The target was ribosomal-protein-alanine N-acetyltransferase from Cyanobacteriota.

Target sequence: MTILQLKLLTPDLLPAVVELDRLCLGGLWNESGYQRELDSPNSDLVIWTHPTQGQPLSGLQPISVQVAQTPPLPVIGIGCLWAIVDEAHITLLAIHPDYRGLGLGADLLRALLQLAQQRGLSHATLEVKPSNHIALSLYQKFGFQIAGRRKKYYADTGEDALILWLSGLPSLI

Starting minibinder: DAEKFSEEQIEELMEKLEALMEEYEFDEEEREELDKFMEFLENGGSKVPKKELAKKVFRFMMMYMPPEGYDIMDFVLDLLR

The two are predicted to dock like this:
Amino acid sequence: MTILQLKLLTPDLLPAVVELDRLCLGGLWNESGYQRELDSPNSDLVIWTHPTQGQPLSGLQPISVQVAQTPPLPVIGIGCLWAIVDEAHITLLAIHPDYRGLGLGADLLRALLQLAQQRGLSHATLEVKPSNHIALSLYQKFGFQIAGRRKKYYADTGEDALILWLSGLPSLI
Amino acid sequence: DAEKFSEEQIEELMEKLEALMEEYEFDEEEREELDKFMEFLENGGSKVPKKELAKKVFRFMMMYMPPEGYDIMDFVLDLLR
């Protein structure tokens, strides 16, 4: 049984996040890209990691997860939001392949939306490939609605992007 | 008292948007909206509150800008400071 914790990214874990990005996102951002987001007052970077000394996200408890093996992975998931006026833009959300299907993506998204609520933001937006049915289903369960479409947004596939909008953030408990 | 962007900041934003617009093909309706937005920036961008303009720019970028416009998003975020 593996225990996982959501926390804000710290600089010591940048190399691990870059490796997860390469594995899951094809190298979307490099180390300097993640460092730039860490330095920004308008960004939140949240990771799934093993419990360590430090501050977990407020109101979130460690989660026990059963996996077939317990490799010593420093970072298992990453999510990022940008705070823009009264909106949160979810810029990325990725879970290590060996940990998918366990609800970790949903919990990560919920944590990002809770951080957006704590910042006083009222809305959330994101882009997703129409072919990414799992992610689309997840976002729709959270109440995101399709608000638009961008032609040939994704250079790697030539695929359009769906623009999703959540017009009310969950209340904090 | 709402803070506003300077004329120079608006001109820089317009230059960045124009550069990206040259890289993409927009249909007739999209081009009409782009022209309206550029005209709004030129004539009234410095006359609206900073937060309201930033929100309009972000919405425009979300609807029409390619992912290669990431530098414009960084510029918009810096303008809010």

All structures and effects on binding were computed rather than measured.

Swapping the binder's aspartate 27 to alanine, lysine 55 to arginine and tyrosine 70 to leucine was predicted to weaken binding. Neither this variant nor the starting binder docked convincingly, so contacts offered no explanation. The starting binder remained the working design.

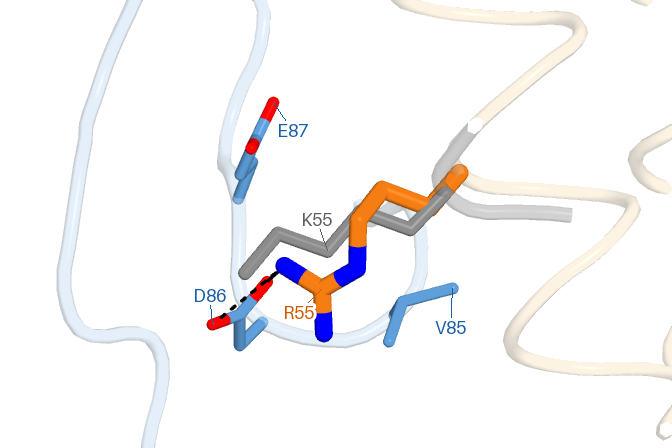
Lysine 55 to arginine (old side chain gray, new orange) near target Val85, Asp86 and Glu87 (blue). These views use one predicted model apiece and draw its polar contacts as dashes; the text follows the consensus of the predictions, so the two can differ.

Binding was evaluated for alanine 54 to methionine, phenylalanine 58 to histidine and methionine 65 to aspartate, which together hurt it in the model. Again there was no reliable placement to interpret, and the swaps were dropped.

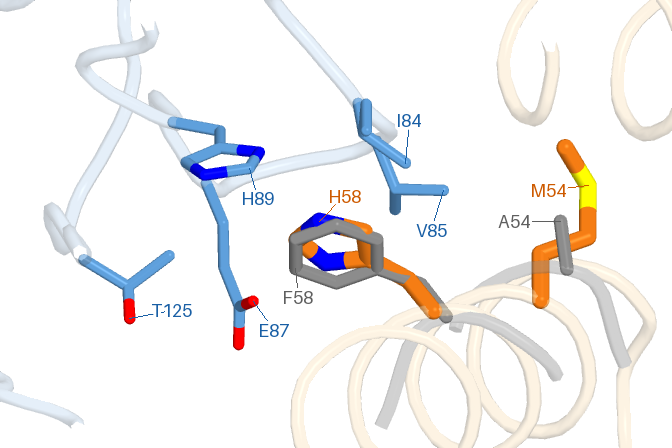
Phenylalanine 58 to histidine and alanine 54 to methionine, with target Ile84, Val85, Glu87 and His89.

The variant combining arginine 59 to histidine, methionine 62 to alanine, methionine 63 to glutamine and methionine 65 to phenylalanine was predicted to be beneficial. A defined interface appeared. In binder helix 3, His59 lay against target His89 and hydrogen-bonded to target Arg150, while Gln63 rested on the target's Arg150 and Tyr153. Binder Ala62 only grazed that tyrosine, and Phe65 made no lasting contact. Removing a positive charge near Arg150 may have helped. This became the working design.

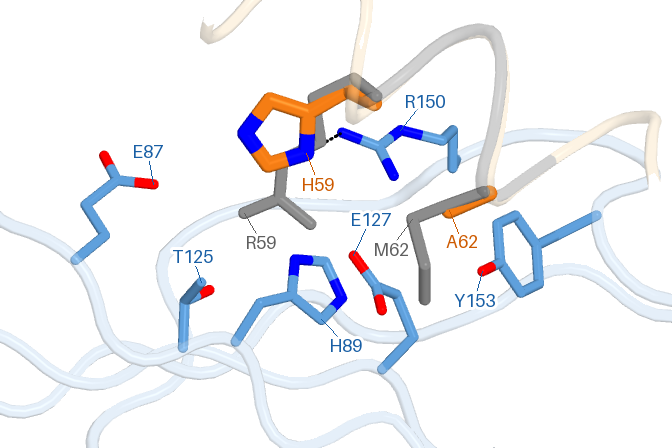
Methionine 62 to alanine and arginine 59 to histidine near target His89, Arg150 and Tyr153, with the old binder overlaid on the new pose.

Alanine 54 to valine, alanine 62 to leucine and methionine 73 to leucine were together expected to strengthen the complex. The binder shifted, and both former alanine sites made fuller contact: Val54 with target Val85, and Leu62 with target His89 and Arg150. In helix 4, Leu73 added target Asn42 and Ile84 to the methionine's contact with Trp82. Binder His59 gained a bond from its backbone to target Arg150. Better filling of the interface probably outweighed the contacts lost elsewhere, and all three swaps were kept.

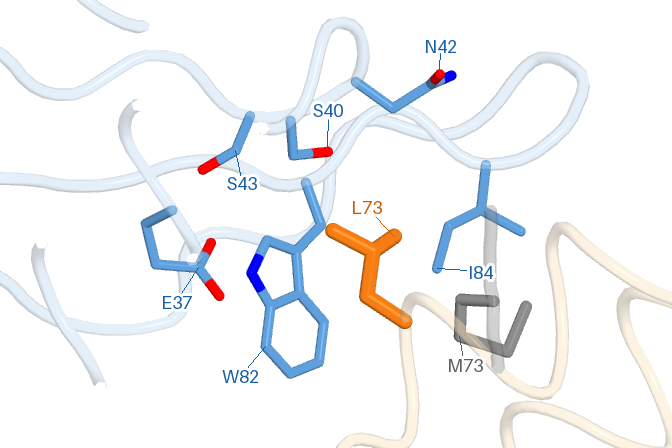
Methionine 73 to leucine, with target Asn42, Trp82 and Ile84.

Leucine 62 to histidine, isoleucine 72 to valine and leucine 73 to valine greatly weakened predicted binding. Binder His62 hydrogen-bonded to target Glu127 and Arg150, but the pose moved and binder His59 lost its bonds to that arginine. The shorter valines reached less far: Val72 left target Trp82, and Val73 touched only that residue. The new polar contacts apparently could not compensate, and the variant was discarded.

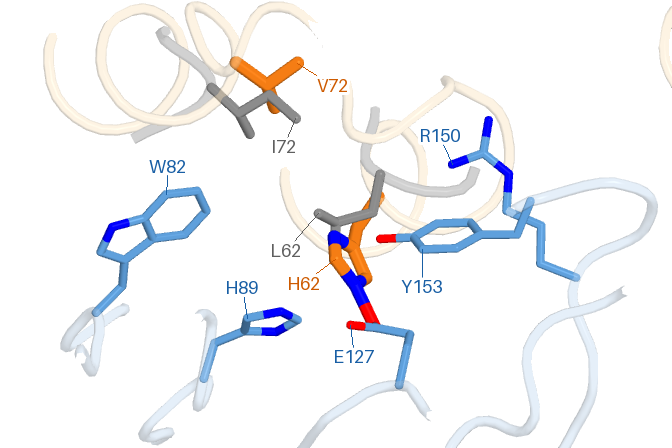
Leucine 62 to histidine and isoleucine 72 to valine, with target Trp82, His89, Glu127 and Arg150.

Arginine 31 to glutamine, proline 66 to tyrosine and glutamate 68 to proline were evaluated together and helped predicted binding. Two previously unengaged binder loop positions joined the interface. Tyr66 lay across target Tyr153, Tyr154 and Ala155, while Pro68 met target Trp82 and hydrogen-bonded through its backbone to target Trp29. Position 31 stayed uninvolved. Rings plausibly suited these aromatic surfaces, and the variant became the working design.

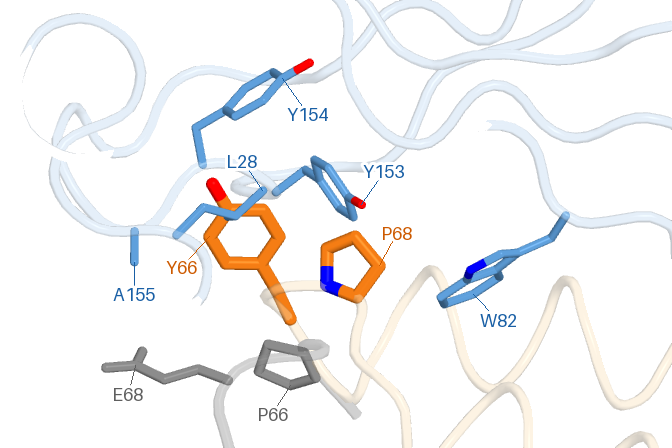
Proline 66 to tyrosine and glutamate 68 to proline, with target Leu28, Trp82, Tyr153 and Tyr154.

The model judged lysine 51 to tryptophan, valine 76 to phenylalanine and leucine 77 to asparagine strongly detrimental as a set. The original side chains had touched target Val85, Ile84 and Asn42, respectively, but the variant had no dependable pose. Crowding by the large rings was possible, though no contacts were available to support this. The swaps were dropped.

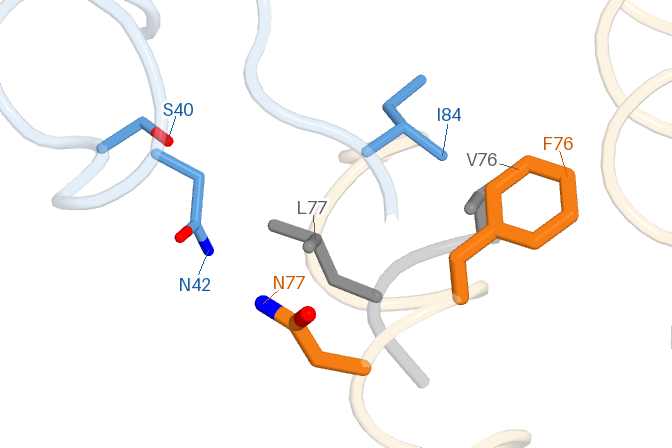
Leucine 77 to asparagine and valine 76 to phenylalanine, with target Ser40, Asn42 and Ile84.

Phenylalanine 58 to serine, proline 68 to valine and leucine 80 to asparagine were expected to weaken the complex substantially. Binder Phe58 had spanned target Trp82, Ile84, Glu87 and His89, whereas serine reached only Ile84. Binder Val68 and Asn80 lost their predecessors' contacts, including leucine's with target Val85. The binder shifted, and its His59 side chain lost the bond to target Arg150. Reduced nonpolar coverage was a likely cause, and the working design stood.

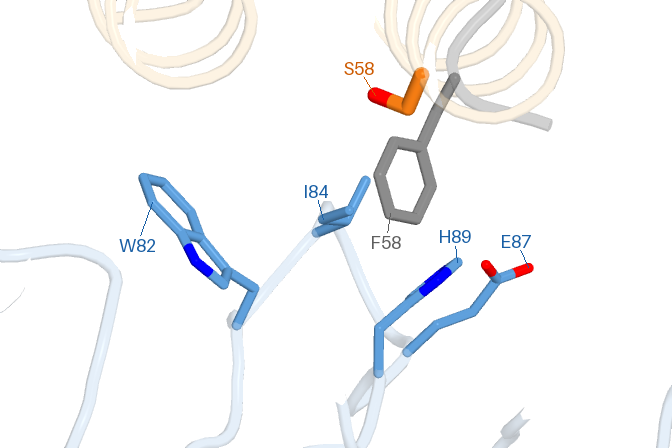
Phenylalanine 58 to serine, with target Trp82, Ile84, Glu87 and His89.

Histidine 59 to asparagine, glutamine 63 to leucine and leucine 77 to tyrosine sharply reduced predicted binding. Binder His59 had bonded to both Glu87 and Arg150 of the target and touched Thr125; asparagine retained only a side-chain bond to Arg150. Binder Leu63 still rested on that arginine, and Tyr77 added a bond to the backbone of target Ala83. The histidine's lost bridge seemed the likeliest cost, and nothing was retained.

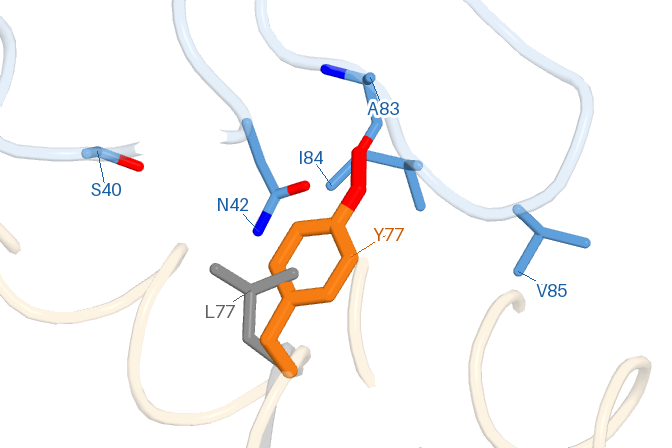
Leucine 77 to tyrosine, with target Asn42, Ala83 and Ile84.

Evaluation of phenylalanine 58 to valine, histidine 59 to tyrosine and leucine 80 to phenylalanine indicated that they hurt modelled binding severely. Binder Val58, like serine, reached only target Ile84. Tyr59 bonded to target Glu87 but not Arg150, and Phe80 merely brushed target Val85. Moving the large ring one position along the helix apparently replaced neither original side chain. The variant was set aside.

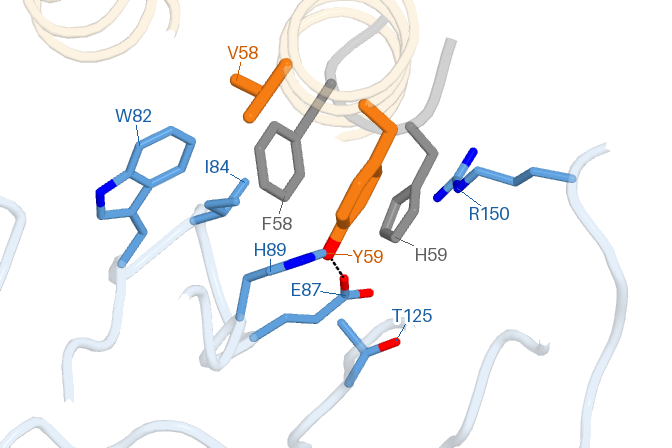
Histidine 59 to tyrosine and phenylalanine 58 to valine, with target Trp82, Ile84, Glu87, His89 and Arg150.

The variant with glutamate 29 to aspartate, phenylalanine 58 to leucine and leucine 77 to phenylalanine was predicted to be detrimental. The shorter Asp29 in binder helix 2 lost the salt bridge to target Lys151, and binder Asp27 lost its own to target Lys152. Leu58 kept target Ile84 and His89 but missed Trp82 and Glu87, suggesting that it only partly replaced the ring. Binder Phe77 gained contact with target Ile84, but the swaps were dropped.

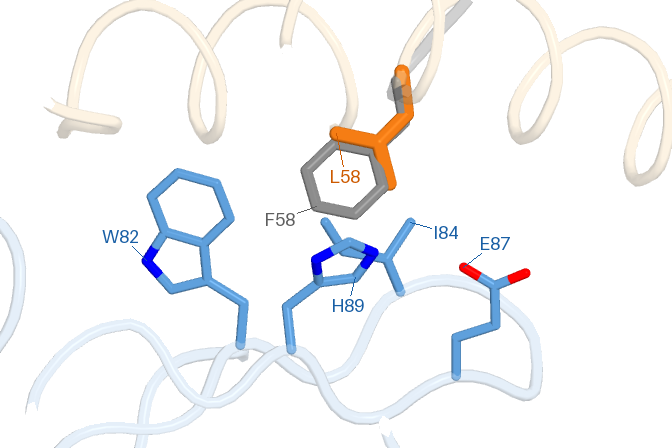
Phenylalanine 58 to leucine, with target Trp82, Ile84, Glu87 and His89.

Glutamine 63 to asparagine, tyrosine 70 to lysine and leucine 73 to valine were expected to weaken the complex. All three kept their target partners (Arg150, Arg36 and Trp82, respectively), and Asn63 added a hydrogen bond, so direct contacts explained little. However, binder Lys70 placed a positive charge beside an arginine, and binder Ile72 left target Trp82, either of which may have contributed. The working design was unchanged.

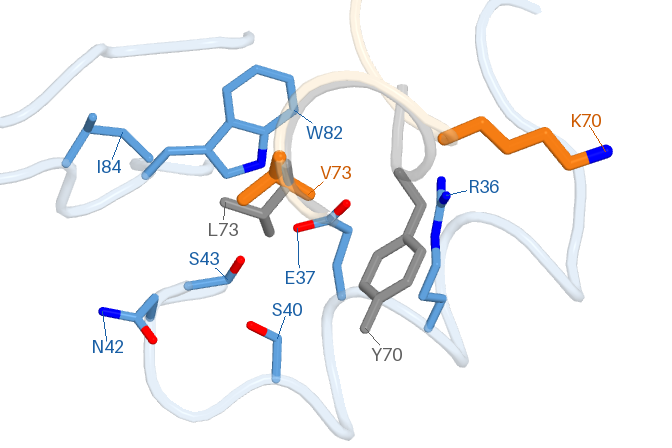
Leucine 73 to valine and tyrosine 70 to lysine, with target Arg36, Glu37 and Trp82.

Leucine 62 to phenylalanine, tyrosine 66 to phenylalanine and leucine 73 to isoleucine greatly weakened binding in the model. Binder Phe62 kept target His89 but contacted Trp82 instead of Arg150, and binder His59 lost its bonds to that arginine. Phe66, lacking the hydroxyl, held only target Tyr153, while Ile73 stayed on target Trp82. Disruption around Arg150 again offered a plausible explanation, and the swaps were discarded.

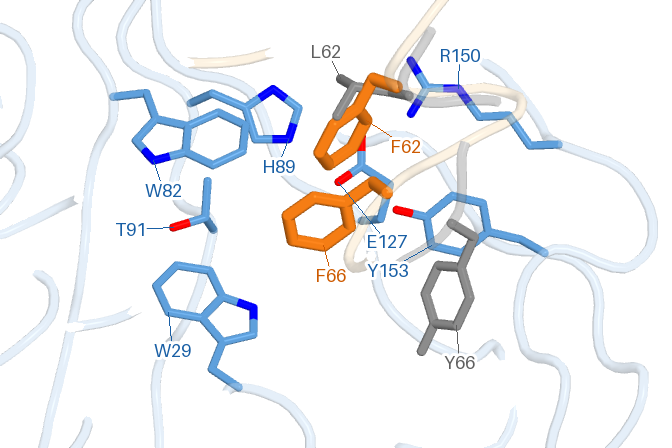
Leucine 62 to phenylalanine and tyrosine 66 to phenylalanine, with target Trp82, His89, Arg150 and Tyr153.

Binding was evaluated for leucine 62 to isoleucine, tyrosine 70 to glutamate, valine 76 to tyrosine and leucine 77 to tyrosine, which hurt it considerably in the prediction. In a shifted pose, binder helix 4 gained polar contacts: Glu70 with target Asn30 and Arg36, Tyr76 with target Asn42, and Tyr77 with target Arg36 and Glu37. Yet binder Ile62 made only glancing contacts, and His59 lost its bonds to target Arg150. Gains on one helix seemingly came at the other's expense, and none of the swaps was kept.

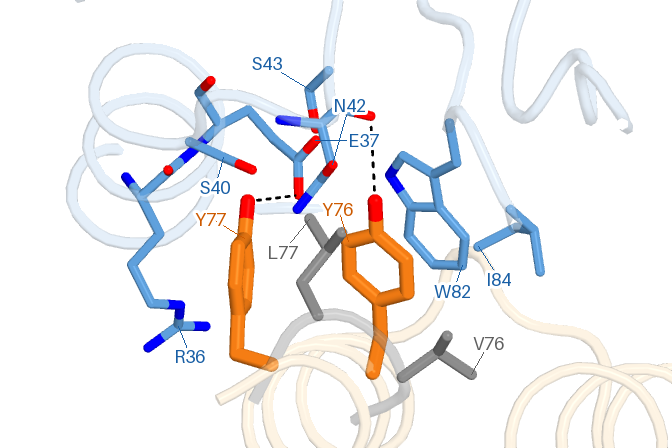
Leucine 77 to tyrosine and valine 76 to tyrosine near target Arg36, Glu37, Asn42 and Trp82, with the old binder overlaid on the new pose.

The model rated glutamate 42 to lysine, lysine 51 to arginine and tyrosine 70 to methionine beneficial in combination. Binder position 42 stayed off the interface, and Arg51 preserved the contact with target Val85. Met70 touched target Glu37 as well as Arg36, and binder Asp71 and Asp74 formed salt bridges to that arginine. The flexible methionine may have allowed these charges to pair. This became the working design.

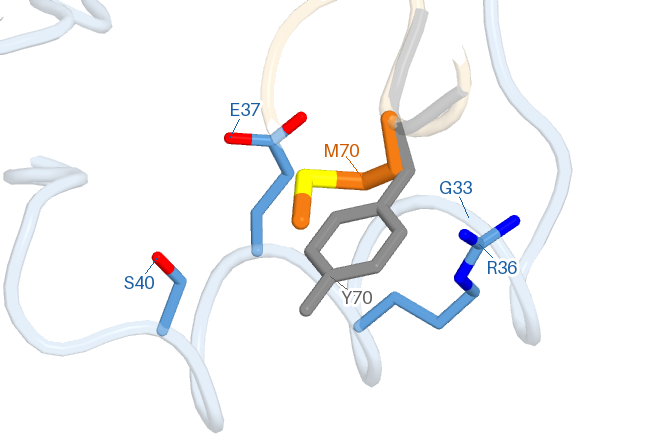
Tyrosine 70 to methionine, with target Gly33, Arg36 and Glu37.

Tyrosine 66 to lysine, proline 68 to aspartate and methionine 70 to alanine were expected to weaken the complex. Binder Lys66 only skimmed target Ala155, Asp68 lost target Trp82 and the bond to Trp29, and Ala70 no longer reached target Glu37. Binder Asp74 also lost its salt bridge to target Arg36. Charged side chains probably fitted the aromatic surfaces poorly, and the swaps were dropped.

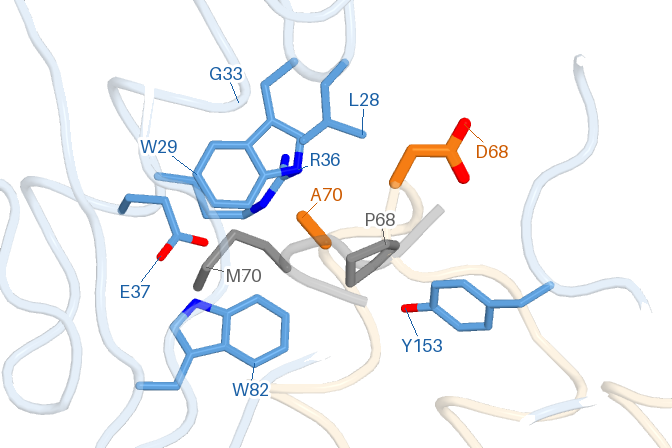
Methionine 70 to alanine and proline 68 to aspartate, with target Trp29, Arg36, Glu37 and Trp82.

The best design overall was the variant that introduced Lys42, Arg51 and Met70. It had a confidently modelled interface and was predicted to bind far better than the starting binder.

Final sequence: DAEKFSEEQIEELMEKLEALMEEYEFDEEEQEELDKFMEFLKNGGSKVPKRELVKKVFHFMLQYFYPPGMDILDFVLDLLR

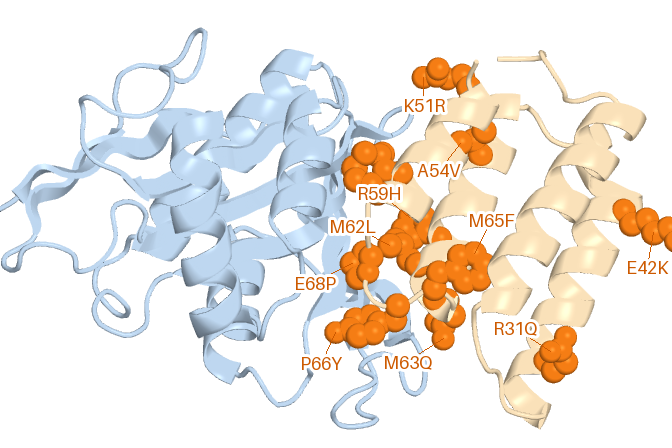
The final complex, with the target pale blue, the binder pale orange and side chains that differ from the start as orange spheres.

Because swaps were always combined, preferences at individual positions remained inferences. The predictions favored a binder with Phe58 spanning target Trp82, Ile84, Glu87 and His89, His59 bridging target Glu87 and Arg150, and Leu62 and Gln63 against that arginine. Every large predicted loss involved losing the pose or at least one bond from position 59 to Arg150. Nonpolar side chains at binder positions 54, 72, 73, 76 and 80 covered the target's Trp82, Ile84 and Val85, with Leu77 beside target Asn42. In the binder loop, Tyr66 and Pro68 suited the target's aromatic patches.

At the edges, the predictions favored Met70 against target Arg36 and Glu37, and acidic binder residues facing positive target charges: Asp71 and Asp74 at Arg36, Asp27 at Lys152, and Glu29 at Lys151. They disfavored shrinking Phe58, replacing His59 or Leu62, placing valine or isoleucine at 73, charging loop positions 66 and 68, and adding peripheral hydrogen bonds at the expense of the contacts around target Arg150.